# Side-chain replacements in a minibinder against Spondin-1

The binder covers a surface of the mouse Spondin-1 Spondin domain that is built mostly from loops, with a helical stretch and a few strand residues. The surface mixes charged side chains, nonpolar patches and exposed backbone.

Target sequence: PILDCCACGTAKYRLTFYGNWSEKTHPKDYPRRANHWSAIIGGSHSKNYVLWEYGGYASEGVKQVAELGSPVKMEEEIRQQSDEVLTVIKAKAQWPAWQPVNVRAAPSAEFSVDRTRHLMSFLTMMGPSPDWNVGLSAEDLCTKECGWVQKVVQDLIPWDAGTDSGVTYESPNKPTIPQEKIRPLTSLDHPQSP

Starting design, a helical minibinder of 82 residues: GITLKELKELFAEVTAGDEGKSKKIMQILNSLGQYLGVDDDADDEELLQIIVSMEEVEDIFSEDYPEVWEKFKKAYEERKAQ

Predicted starting complex, target first:
Amino acid sequence: PILDCCACGTAKYRLTFYGNWSEKTHPKDYPRRANHWSAIIGGSHSKNYVLWEYGGYASEGVKQVAELGSPVKMEEEIRQQSDEVLTVIKAKAQWPAWQPVNVRAAPSAEFSVDRTRHLMSFLTMMGPSPDWNVGLSAEDLCTKECGWVQKVVQDLIPWDAGTDSGVTYESPNKPTIPQEKIRPLTSLDHPQSP
Amino acid sequence: GITLKELKELFAEVTAGDEGKSKKIMQILNSLGQYLGVDDDADDEELLQIIVSMEEVEDIFSEDYPEVWEKFKKAYEERKAQ
């Protein structure tokens, strides 16, 4: 369970996404053409809102990011949670998926947290893929010492949104009926996140 | 010119019989538009140039819709030459 936050005031953060997904790092079935990351979409929010989580079901917004790379419905869903969301997080898509930082800066977005909205979630599609995303779910930035985490560096594992049953990046369309729960992709399922 | 929304609608209509191809083209258009900062209502020449030149897009259409693709490319090149 997520603990109540006793921190005072607000804290401001910058999210930076390093999409280290390339044929060199992930050679199995790597899509040499059209590899990319979709726009990053997310938000800082309270414990009363779940954007996405392992073991939960993807909302329509999550499904559209995962399958189509479209953040539009997800943004609508996040904004409908207006009292529960403090900052809507948005950052640019990356095309191709990986480039050295001296060629292209990593995408970034700023967000704030406060005592009630101290969690951060986001997602981005690993493209092409049937329904695979990376992201963070309800990352708690409030410390037990009533302060704010200074820095988080987190390696991300791709996850299957449970909406398409394809097993490779370029699998044919196979809608999952009935929809399944969100789960991490493992070495048994296929490619690793950066 | 053509807006990103109109382009999405056109390619969705052309690929309506093949949901896999439709999803792939929508992934490309959505992410590329977001990468370039192009709104759905915008007529953006850079985005259009990339789409026309993209081998991945040509591959989507070359087997099933080659006449549509060649006509689209020809119309673009004729407009550009003016």

All structures and binding outcomes described here are computed, and none has been measured. The starting design meets the target mainly through helix 2, with further contacts from helix 4. Each candidate is made from the current lead and compared with it.

## L32F/Y35G

L32F/Y35G, in helix 2, is predicted to be neutral, and the starting design remains the current lead. Binder L32 rests against target W95, which F32 only grazes. Glycine gives up the contacts of Y35 with target A93, Q94 and W95. The tyrosine ring thus appears dispensable here, although new packing by binder K24 may offset its loss.

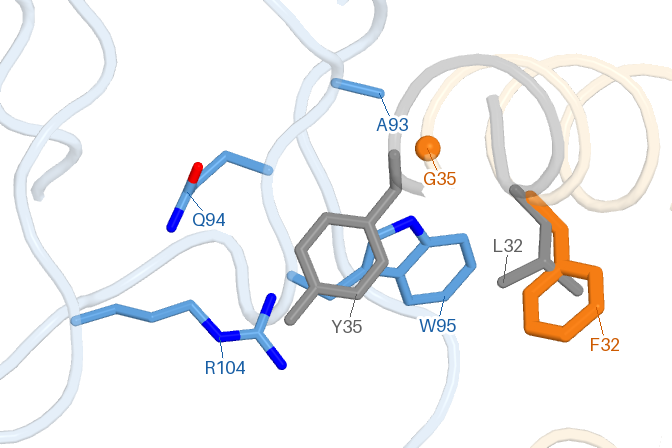
Y35G and L32F beside target A93, Q94, W95 and R104, with old side chains gray, new ones orange and target residues blue. Here and below, any dashes link polar atoms that lie close in one sampled model; the description keeps to bonds found in a majority of the models.

## K23L/Q27P

With K23L/Q27P, predicted affinity decreases, and the pair is dropped. In the current lead, K23 forms salt bridges with target E67 and D164, while Q27 hydrogen-bonds to the backbone of target E67 and S129. The candidate cannot be placed reliably. Leucine lacks the charge, and proline lacks the side-chain amide and may distort helix 2, so either could be responsible.

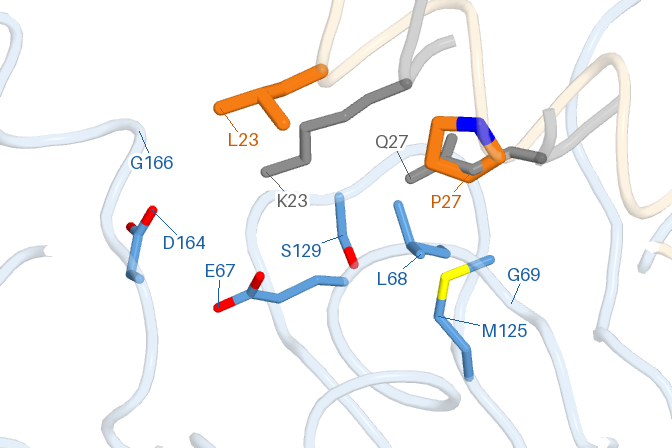
Q27P and K23L with target residues including E67, L68, M125, S129 and D164.

## Q34D/D44E

Q34D/D44E is favored by the calculation and becomes the current lead. Binder Q34 lies against target A39 and P71. The shorter aspartate keeps A39 and hydrogen-bonds to the backbone of target A93, which may secure this end of helix 2. Position 44, in helix 3, has no lasting contact before or after. Helix 4 trades its salt bridges to target R33 for packing through I60.

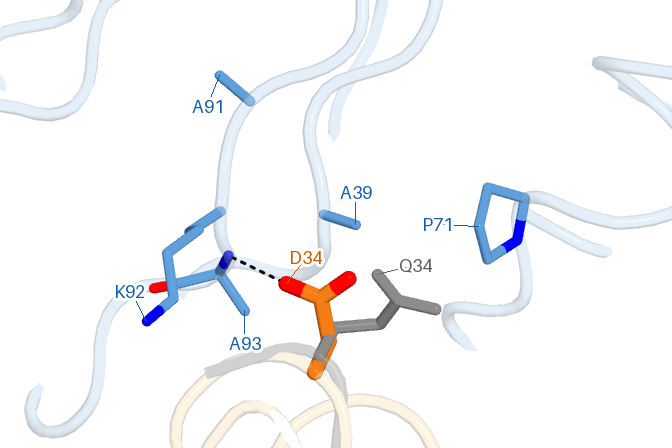
Q34D with target A39, P71, A91, K92 and A93.

## L10I/L47K

The L10I/L47K candidate is more likely to bind, by the model, and is carried forward. Neither position, in helices 1 and 3 respectively, engages the target before or after, so direct contacts do not explain the gain. Elsewhere, the backbones of binder G37 and D40 gain hydrogen bonds to target K92 and K90, suggesting a small shift in how the binder sits.

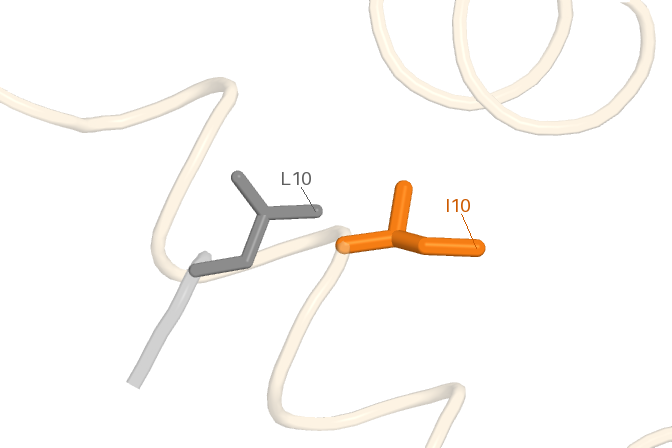
L10I, with the old binder laid onto the new pose and no target residue near enough to draw.

## Q27M/Y35D

Q27M/Y35D is predicted to be strongly deleterious and is not kept. No dependable binding geometry emerges. Methionine cannot reproduce the hydrogen bonds from binder Q27 to the target backbone, and aspartate puts a charge where Y35 meets target A93, W95 and R104. The two effects cannot be separated.

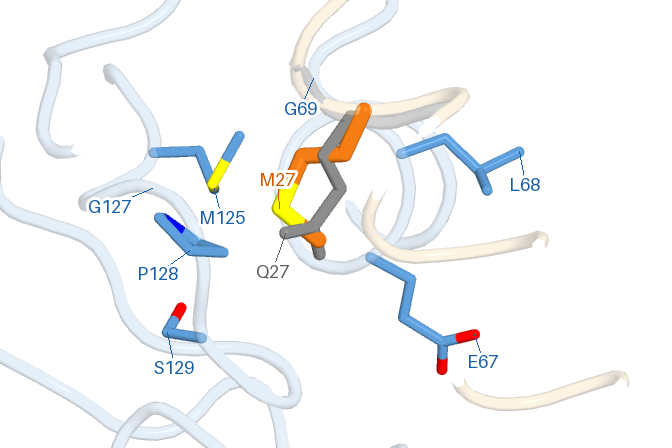
Q27M among target residues including E67, L68, M125 and S129.

## E19K/N30F

The calculation disfavors E19K/N30F, leaving the current lead in place. Binder position 19 only brushes target N173 with either charge. Further along helix 2, N30 hydrogen-bonds to the backbone of target L68, whereas F30 lies across G69, S70 and P71. The added nonpolar contact may not repay the lost hydrogen bond.

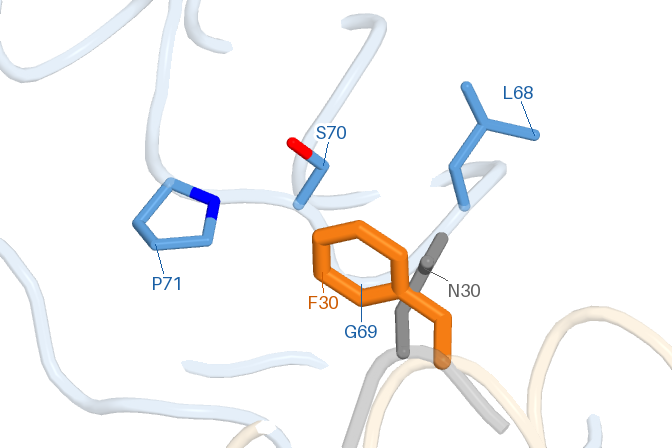
N30F with target L68, G69, S70 and P71.

## S31L/D59Q

Predicted affinity decreases with S31L/D59Q, and neither replacement is retained. Binder S31, in helix 2, hydrogen-bonds to target H36. Leucine touches H36 and W95 but has no hydroxyl to make that bond. In helix 4, the neutral Q59 loses the salt bridge from D59 to target R33. Both polar losses plausibly contribute.

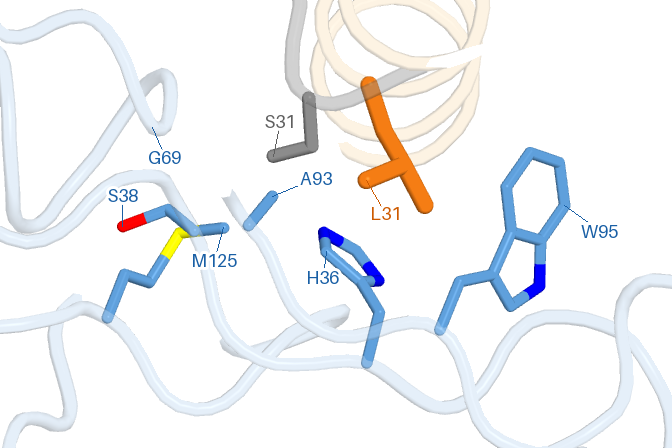
S31L with target residues including H36, S38, W95 and M125.

## D40V/D59E

D40V/D59E is predicted to be beneficial and gives the new current lead. Binder loop residue 40 keeps its backbone hydrogen bond to target K90, and valine adds packing against K90, A91 and K92. The aliphatic stems of these lysines probably suit a small hydrophobic partner. Binder E59 preserves the salt bridge to target R33. Valine makes the more visible change, but its share of the gain is not isolated.

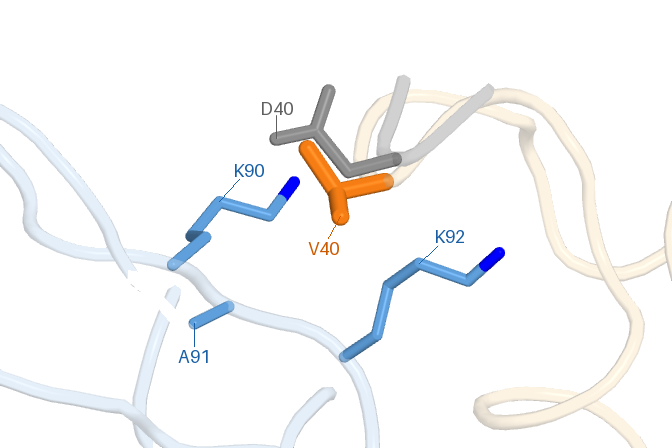
D40V beside target K90, A91 and K92.

## Y35E/E59D

Y35E/E59D makes the design less likely to bind, by the model, and is set aside. Binder E35 still touches target A93 and W95, but the Q94 contact and a backbone hydrogen bond to K92 disappear. The shorter D59 scarcely reaches target R33. Since glycine at 35 is tolerated in an earlier pair, the added charge or the broken salt bridge seems a likelier cause than loss of the ring.

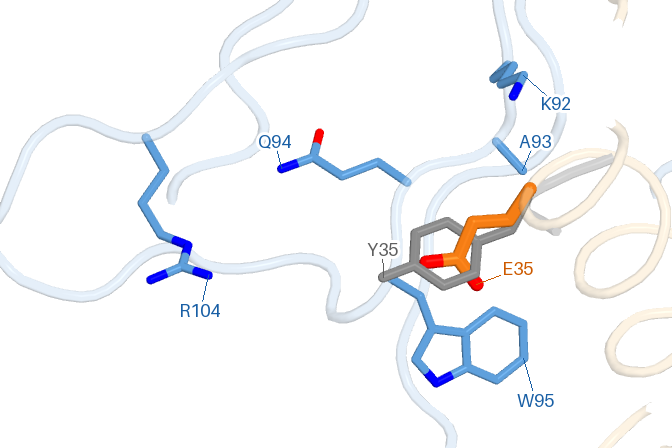
Y35E with target K92, A93, Q94, W95 and R104.

## K24Q/Y65F

K24Q/Y65F leaves predicted affinity essentially unchanged, so the current lead stands. Binder K24 hydrogen-bonds to the backbone of target S171, while Q24 bonds to that of Y169 and E170 and stays against P128. In a binder loop, F65 lacks the hydroxyl that links Y65 to target E170. These gains and losses may roughly cancel.

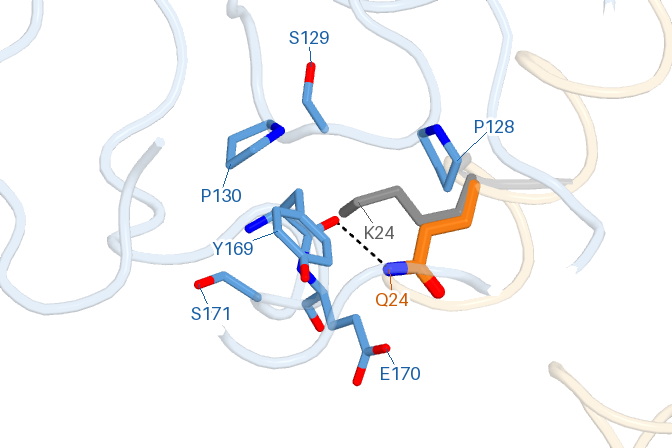
K24Q with target P128, S129, P130, Y169, E170 and S171.

## Q27Y/L36Y

Q27Y/L36Y is heavily disfavored by the calculation and is discarded. The model finds no trustworthy arrangement of the complex. Binder Q27 fits against target E67, L68 and M125, where tyrosine is probably too bulky and cannot mimic the amide. Binder L36 has no stable target contact, but enlarging it could disturb the binder's own fold.

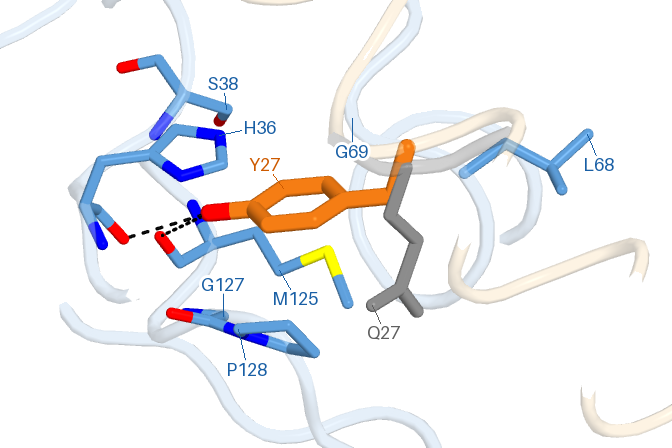
Q27Y among target residues including H36, L68, M125 and P128.

## S31V/E44I

With S31V/E44I, predicted affinity decreases sharply, and the current lead is retained. Binder V31 touches target H36, S38 and W95 but forfeits the serine's hydrogen bond to H36. Nearby, binder Q27 loses its bond to target S129, hinting that the branched side chain unsettles helix 2. I44 also gives up the contact of E44 with target V72, which may add to the cost.

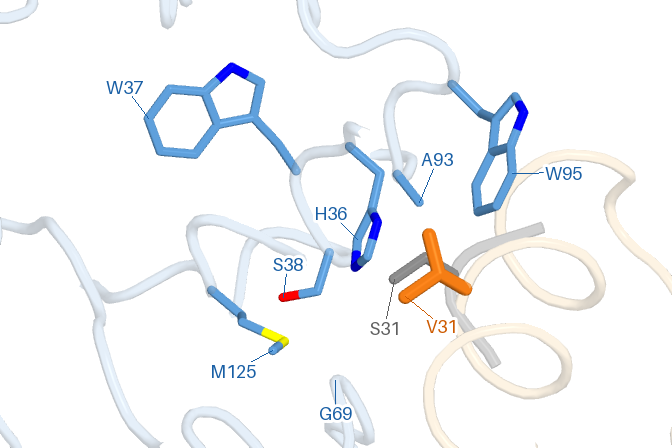
S31V with target residues including H36, S38, W95 and M125.

## K23Y/E59D

K23Y/E59D is predicted to be slightly deleterious and is not adopted. Tyrosine loses the salt bridge from binder K23 to target E67 but hydrogen-bonds to target D164 and the P130 backbone, perhaps compensating in part. Binder D59 keeps the salt bridge to target R33 here, so the shorter acid does not always break it.

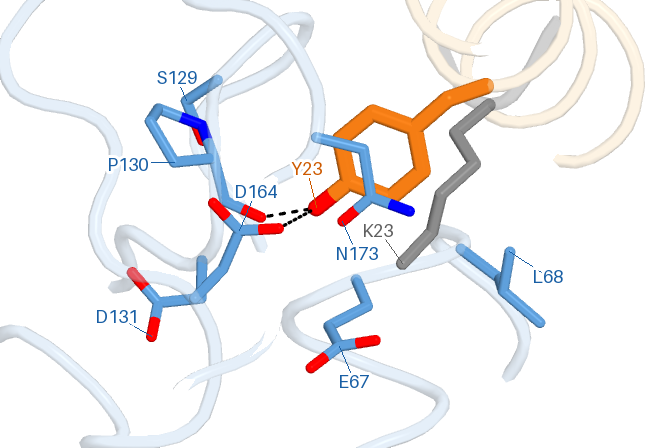
K23Y with target residues including E67, P130, D164 and N173.

## E19W/D34H

By the model, the E19W/D34H candidate is less likely to bind, and it is not carried forward. Binder E19 only skims target N173, and W19 finds no steady partner. H34 retains the aspartate's contact with target A39 and its main-chain hydrogen bond with A93, and adds P71. These contacts do not explain the decline, although binder V40 and Y65 lose packing against target K92 and E170.

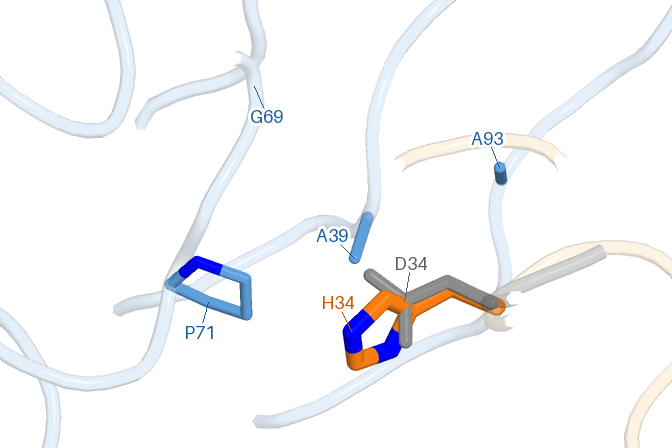
D34H with target A39, G69, P71 and A93.

## Q34D/D44E/L10I/L47K/D40V/D59E

The best design overall combines Q34D/D44E, L10I/L47K and D40V/D59E. By the model, it is far more likely to bind than the starting design, and its interface is predicted with moderate confidence.

Final sequence: GITLKELKEIFAEVTAGDEGKSKKIMQILNSLGDYLGVDVDADEEEKLQIIVSMEEVEEIFSEDYPEVWEKFKKAYEERKAQ

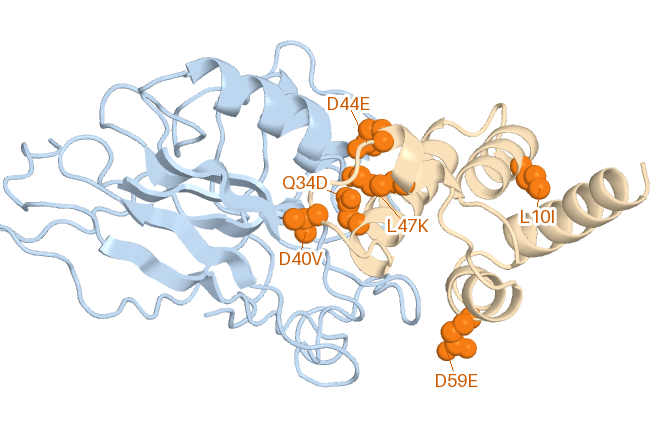
The final complex, with the target pale blue, the binder pale orange and side chains that differ from the start as orange spheres.

## What the predictions favor

Because replacements come in pairs, preferences at single positions are inferences. Binder helix 2 carries the interface, and the predictions favor polar side chains at its center: Q27 and N30 for the target backbone, and a small S31 for target H36. Around them, binder K23 pairs with target E67, the nonpolar I28 and L32 cover target W95, and a short D34 suits target A39 and A93. Binder position 24 appears to accept lysine or glutamine.

Outside that helix, the favored design has a small hydrophobic residue at 40 against target K90 to K92, and acids at 59, 63 and 64 facing target R32 and R33. The predictions argue against replacing Q27, placing hydrophobic residues at 30 or 31, adding an acid at 35 or removing the charge at 59.